Engineer: What surface does the binder cover?

Analyst: A hydrophobic helical face and neighbouring loops on a TetR family transcriptional regulator from the Sinorhizobium/Ensifer group. All structures and binding changes here are predictions, not measurements.

Engineer: The target sequence is MLRHYEQANTILPDGIKLLDEVFTEILTDKGLPRDCEAAARIATALFSIYLSGVRERDRLRQMVEVG

The starting antibody Fv, numbered sequentially along each chain, is VH: EVQLVESGGGLVQPGGSLRLSCAASGFDLKYYDIHWVRQAPGKGLEWVASILPVFVLRSYADSVKGRFTISADTSKNTAYLQMNSLRAEDTAVYYCARAQFLQEGPYRLSEYIDYWGQGTLVTVSS VL: DIQMTQSPSSLSASVGDRVTITCRASQSISSSVAWYQQKPGKAPKLLIYSDSTLQSGVPSRFSGSRSGTDFTLTISSLQPEDFATYYCQQSGYSIGTLTFGQGTKVEIK

In silico complex, binder last:
């Protein structure tokens, strides 16, 4: 059985689309345009949280807001 | 089929400007990291800039920061490279490229390019 | 920033030879390497990603490996169509940043 962390995985469009859904909700709630520095920081944070293993929509949202 | 088609190259004087276009087909450009990579005559590949359009996340090589701007119009499935204050050392074939993301462990992300365009020549000369 | 140093910068070999190209990263990191082939007047083409995974349609004579910060592309039996320049590439620390090696030109004797 392959060890999970020694096998690289391509992030399929489904992972990026999940992040986009969460991102869009956050931007809507904050009234932020997509093309601004605050939005870029949110996107970068979401990406980082996703890479840590968080895959659930509510947890992704919660962890970005705590930061 | 996945295709990337660059256009907008040409001859320009130092200090001038050009805008390059990269028209994508066969995939939704919005969800992929799109790169510009250049190659000066007789030289190797040099990464220039990238955009992940869905998040409007941009990155630039130090050699072009402040002079070049990467952008995308997802409704046209097209990426752009606006090049200002051009210098002789910017002379190159400019390739548009699509990248895939690999997650290689916690907090470790890498990319590789699975498709390249044909390139467009930019010549900066008096 | 990560720097990639390829060696050799050029080589000449005969059809059937085993050819090895090495790429060394300036820092010890876990990021994988991709390898590209570029023929004169053409765009680069992906050969290998994730250190050792062959892209679809790439002949099995190509292989990749890693030892620490040394990454190797091997052509087990060089063919005439393998005349090209080869580049390694790694990701930088920031999302979207890439670094290429300077290239290795392979000439057929």
């Amino acid at each position: 059985m392959l060890r999970h962390y020694e096998q690289a995985n391509t992030i399929l469009p489904d992972g990026i689309k999940l992040l986009d859904e969460v991102f869009t909700e956050i931007l809507t709630d904050k009234g932020l345009p997509r093309d601004c520095e605050a939005a870029a920081r949110i996107a970068t944070a979401l990406f980082s949280i996703y890479l840590s293993g968080v895959r659930e929509r509510d947890r992704l949202r919660q962890m970005v807001e705590v930061g | 089929e996945v295709q990337l088609v660059e256009s907008g190259g040409g001859l320009v004087q130092p200090g001038g400007s050009l805008r390059l276009s990269c028209a994508a087909s066969g995939f939704d450009l919005k969800y992929y990291d799109i790169h510009w990579v250049r190659q000066a005559p007789g030289k190797g590949l040099e990464w220039v800039a990238s955009i992940l359009p869905v998040f409007v996340l941009r990155s630039y090589a130090d050699s072009v920061k402040g002079r070049f701007t990467i952008s995308a119009d997802t409704s046209k499935n097209t990426a752009y490279l606006q090049m200002n204050s051009l210098r002789a050392e910017d002379t190159a074939v400019y390739y548009c490229a699509r990248a895939q993301f690999l997650q290689e462990g916690p907090y470790r992300l890498s990319e590789y390019i699975d498709y390249w365009g044909q390139g467009t020549l930019v010549t900066v000369s008096s | 920033d990560i720097q990639m140093t390829q060696s050799p910068s050029s080589l000449s070999a005969s059809v059937g030879d085993r050819v090895t190209i090495t790429c060394r990263a300036s820092q010890s990191i876990s990021s994988s390497v991709a390898w590209y082939q570029q023929k004169p007047g053409k765009a680069p083409k992906l050969l290998i990603y994730s250190d050792s995974t062959l892209q679809s349609g790439v002949p099995s004579r190509f292989s990749g490996s890693r030892s620490g910060t040394d990454f190797t592309l091997t052509i087990s039996s060089l063919q005439p169509e393998d005349f090209a320049t080869y580049y390694c590439q790694q990701s930088g620390y920031s999302i979207g940043t890439l670094t290429f090696g300077q290239g290795t030109k392979v000439e057929i004797k």

How does binding shift with heavy Arg58Leu/Phe101Tyr?

Analyst: Downward, by prediction. Leu58 cannot keep arginine's salt bridge to target Asp35. Tyr101 holds the backbone hydrogen bond to target Ile11 but trades Ile16 for Leu12. Either substitution could be responsible.

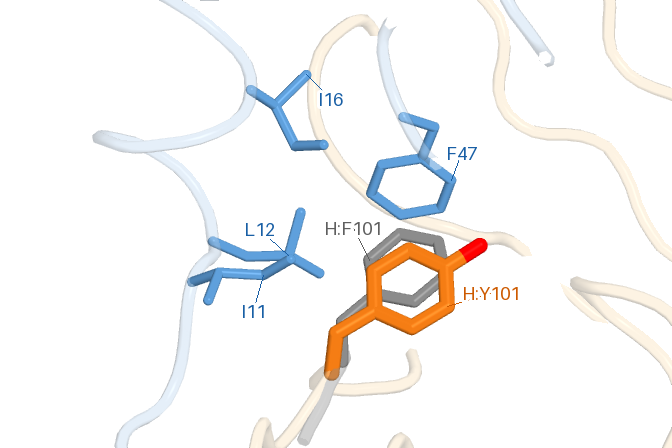
Heavy Phe101Tyr near target Ile11, Leu12, Ile16 and Phe47, with the old side chain gray, the new orange and the target blue. Only one of the repeated predictions is pictured each time, with dashes for its possible hydrogen bonds; the discussion ignores those that don't recur across predictions.

Engineer: How does heavy Val54Leu/Phe101Leu/Leu102Asp affect the favourability of binding?

Analyst: It is predicted to fall. Leu54 gains target Ile16, but Leu101 loses both Ile16 and Phe47, and Asp102 only grazes Thr10, where leucine rested. Lost hydrophobic contact is a plausible cause.

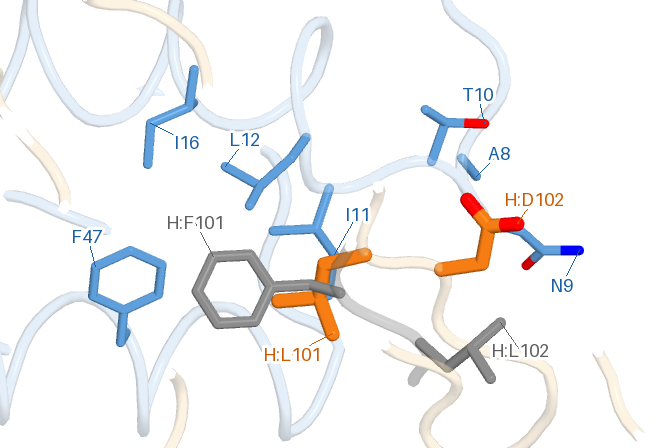
Heavy Phe101Leu/Leu102Asp near target Thr10, Ile11, Ile16 and Phe47.

Engineer: Would heavy Leu57Tyr/Tyr107Phe bind less well than the reference, our best design so far?

Analyst: Yes, less well in the model. Phe107 keeps target Ser48 and Ser52, whereas Tyr57 loses Ala40 and Ala43. A large ring may fit poorly against those alanines.

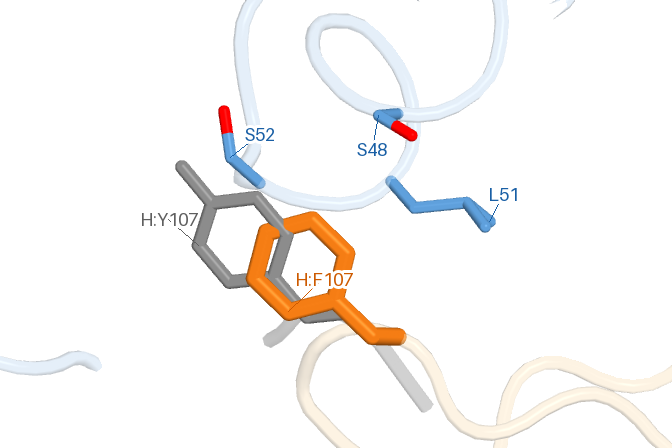
Heavy Tyr107Phe near target Ser48, Leu51 and Ser52.

Engineer: Does binding shift with heavy Val56Pro/Arg108Val?

Analyst: It is predicted to shift upward, making this the reference. Pro56 keeps target Asp35 but loses Arg34, heavy Phe55 sheds contacts, and position 108 has no stable contact either way. The contacts don't explain the gain.

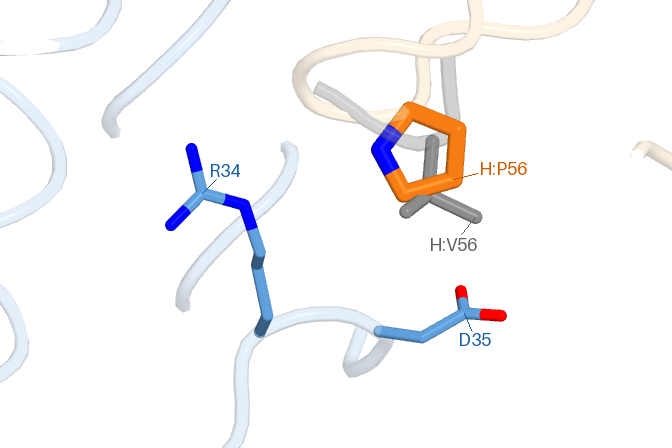
Heavy Val56Pro near target Arg34 and Asp35.

Engineer: What does heavy Phe55Ala do to favourability?

Analyst: The computed value drops sharply. The ring lies against target Leu19, Phe23 and Ala43, while alanine only skims the site, probably leaving a hydrophobic pocket unfilled.

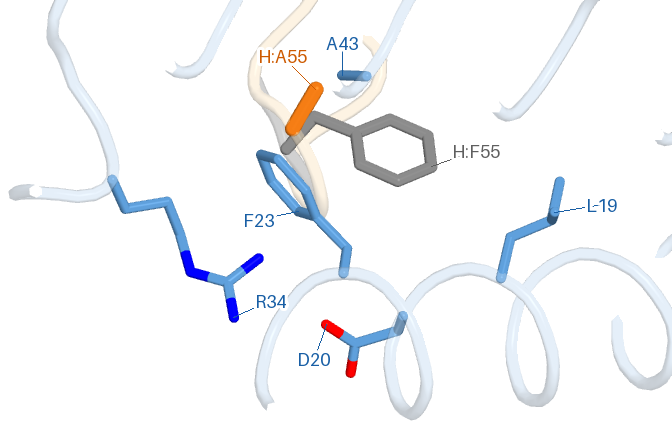
Heavy Phe55Ala near target Leu19, Phe23 and Ala43.

Engineer: Would heavy Gln103Asn bind less well?

Analyst: No, it is expected to bind better, and becomes the reference. Asparagine keeps the hydrogen bonds to target Asn9, Leu51 and Arg55 and adds contact with Ile11, while heavy Phe101 regains Ile16. The shorter amide may let the loop sit closer.

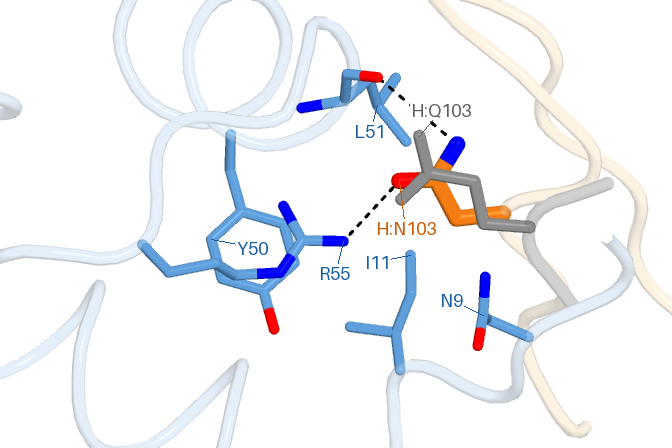
Heavy Gln103Asn near target Asn9, Ile11, Leu51 and Arg55.

Engineer: How does binding shift with heavy Tyr31Phe/Tyr32Leu plus light Ser32Leu?

Analyst: Downward in the prediction. Heavy Phe31 keeps target Ile16 and Lys17 and adds Pro13, which heavy Leu32 gives up. Light position 32 makes no lasting contact before or after. This exchange offers no clear explanation.

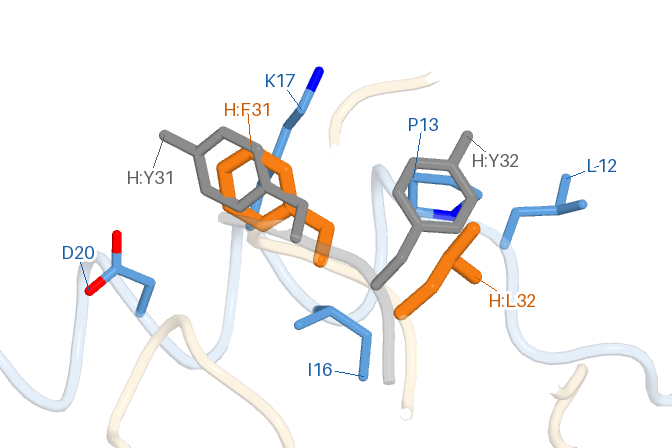
Heavy Tyr31Phe/Tyr32Leu near target Pro13, Ile16 and Lys17.

Engineer: How is favourability affected by heavy Pro56Val/Gln100Met/Val108Arg?

Analyst: It goes up in the model, and this becomes the reference, with positions 56 and 108 restored. Val56 recovers target Arg34, and heavy Phe55 recovers Ile16 and Asp20. Met100 rests against target Thr10, which glutamine only brushed. Its nonpolar chain may suit threonine's methyl group, but this trial cannot apportion the credit.

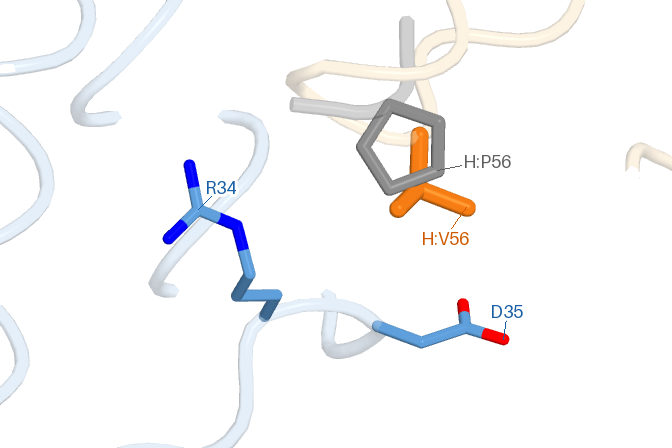
Heavy Pro56Val near target Arg34 and Asp35.

Engineer: Would heavy Leu57Val/Gly105Asp bind less well?

Analyst: Yes, far less well, by prediction. Valine seems too short to reach target Ala40 and Ala43. Asp105 loses glycine's faint contact with Leu51 and may also restrict the loop's backbone.

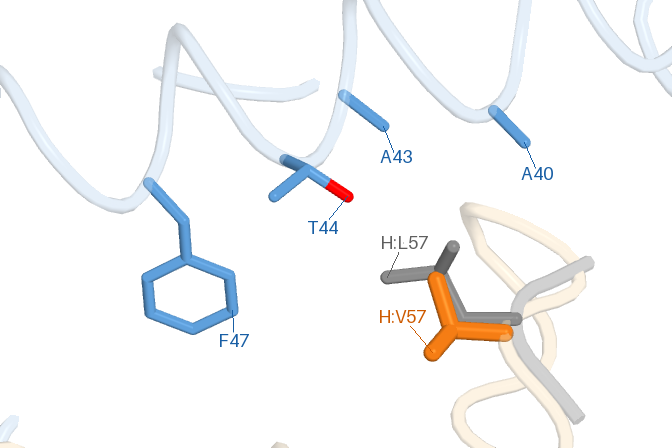
Heavy Leu57Val near target Ala40 and Ala43.

Engineer: And the shift with heavy Phe55Leu/Leu57Val?

Analyst: Steeply downward, as modelled. Leu55 keeps target Phe23 and Phe47 but loses Ile16, Leu19, Asp20 and Ala43. Val57 hardly reaches Ala43. Both stay hydrophobic, so size and shape probably matter too.

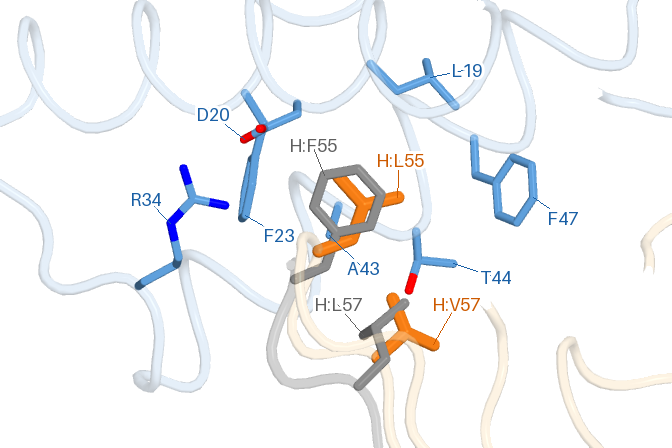
Heavy Phe55Leu/Leu57Val near target Leu19, Phe23, Ala43 and Phe47.

Engineer: What happens to favourability with heavy Leu57Phe/Pro106Val?

Analyst: A large fall is predicted. Phe57 trades target Ala40 for Phe47, and heavy Val56 loses Arg34 and Asp35, suggesting that the ring displaces its loop. Val106 also gives up proline's rigidity and slight contact with target Leu51.

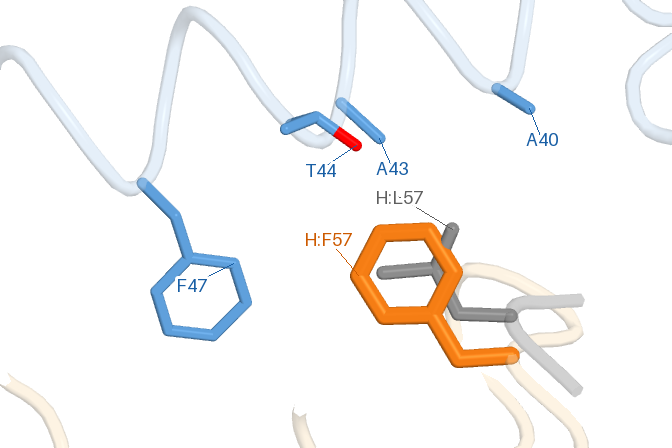
Heavy Leu57Phe near target Ala40, Ala43 and Phe47.

Engineer: Would heavy Pro106Asn/Tyr112Asp plus light Ile95Leu bind less well?

Analyst: Yes, the model has it much weaker. Asn106 leaves target Leu51, Asp112 loses tyrosine's hydrogen bond to Thr10, and light Leu95 keeps Phe47 but drops Thr44. Any of these could contribute.

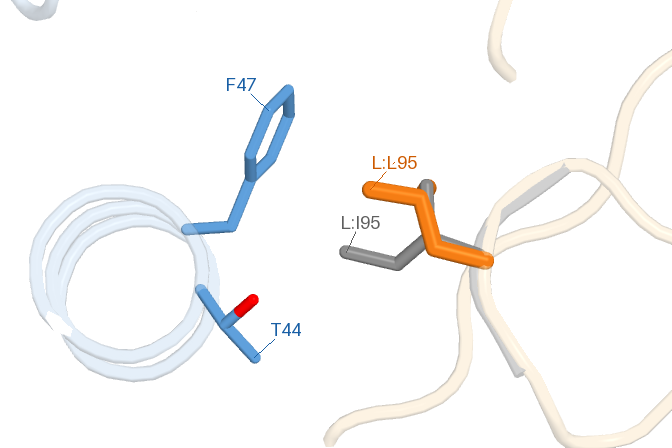
Light Ile95Leu near target Thr44 and Phe47.

Engineer: Does heavy Leu109Phe shift binding?

Analyst: Not appreciably in the prediction, so the reference stays. Either side chain covers target Phe47 and Leu51. With the ring present, heavy Leu52 and Phe55 lose Phe47, so extra bulk may merely displace neighbours.

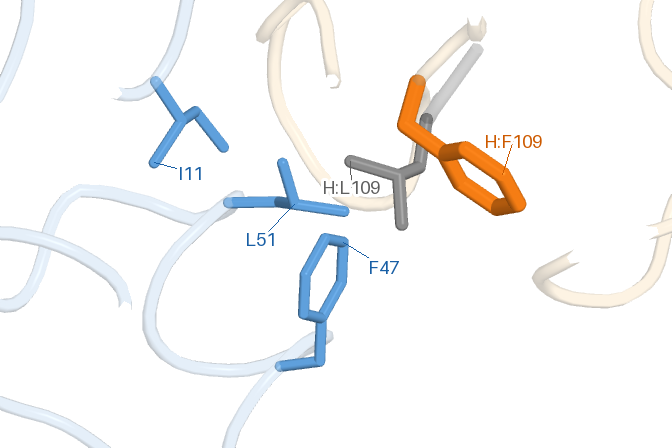
Heavy Leu109Phe near target Phe47 and Leu51.

Engineer: How does heavy Asp33Ser/Val56Thr/Asn103Gln affect favourability?

Analyst: It is computed to drop greatly. Position 33 has no stable contact either way, and polar Thr56 loosens from target Arg34 and Asp35. Gln103 gains Tyr5 and hydrogen bonds to Leu51 and Arg55 but loses Glu6 and Ile11. That fits the earlier preference for asparagine without isolating it.

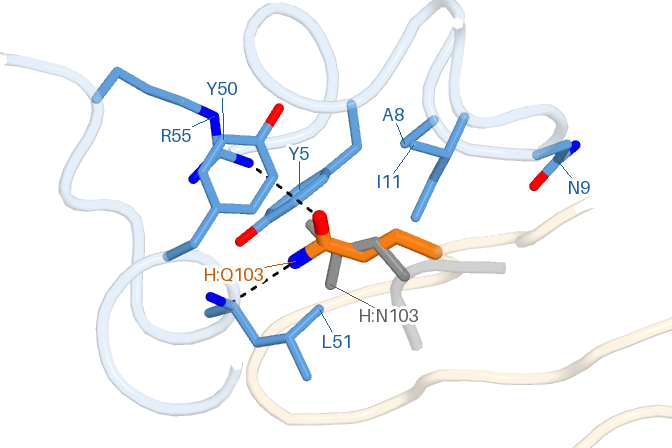
Heavy Asn103Gln near target Asn9, Ile11, Leu51 and Arg55.

Engineer: Would heavy Tyr112Ile bind less well?

Analyst: Yes, far less well is the prediction. Isoleucine cannot replace the hydrogen bond to target Thr10. Heavy Leu102 also loses Asn9, and heavy Asn103 its hydrogen bond to Glu6, so tyrosine may brace the whole loop.

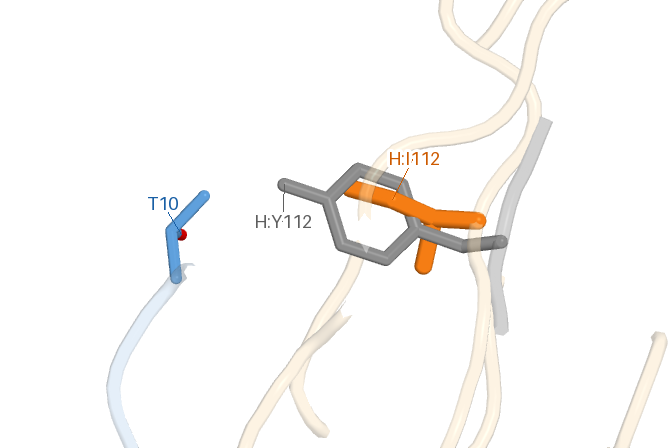
Heavy Tyr112Ile near target Thr10.

Engineer: Which design is best overall?

Analyst: The one carrying just heavy Gln100Met/Gln103Asn, predicted to bind far better than the start, with a confidently modelled interface. Its sequence is VH: EVQLVESGGGLVQPGGSLRLSCAASGFDLKYYDIHWVRQAPGKGLEWVASILPVFVLRSYADSVKGRFTISADTSKNTAYLQMNSLRAEDTAVYYCARAMFLNEGPYRLSEYIDYWGQGTLVTVSS VL: DIQMTQSPSSLSASVGDRVTITCRASQSISSSVAWYQQKPGKAPKLLIYSDSTLQSGVPSRFSGSRSGTDFTLTISSLQPEDFATYYCQQSGYSIGTLTFGQGTKVEIK

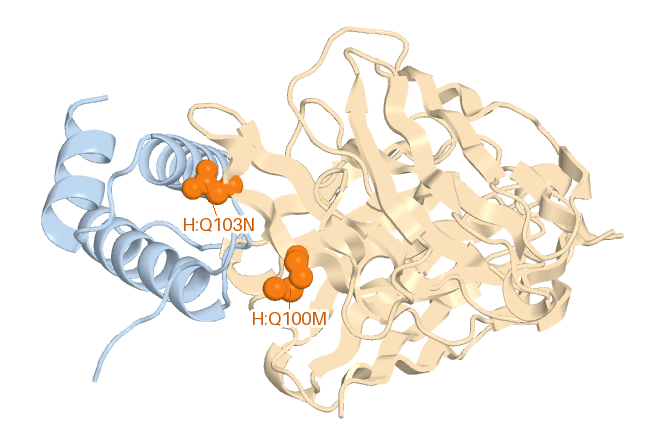
The final complex, with the target pale blue, the binder pale orange and the Met100 and Asn103 side chains as orange spheres.

Engineer: So what does this target want from a binder?

Analyst: The predictions favor a large hydrophobic ring at heavy 55, filling the patch around target Leu19, Phe23 and Ala43. Along the target loop from Glu6 to Ile11, they favor a short amide at heavy 103 and a hydrogen-bonding tyrosine at heavy 112. Single substitutions support all three.

Combined substitutions suggest, less firmly, keeping heavy Leu57 against the target's alanines, heavy Arg58 opposite Asp35, heavy Phe101 against Ile16 and Phe47, and heavy Met100 and Leu102 at Thr10. Heavy 109 accepts leucine or phenylalanine. The predictions argue against shrinking heavy 55 or replacing Tyr112 and, more tentatively, against shorter or aromatic side chains at heavy 57 or changes to heavy Gly105 and Pro106.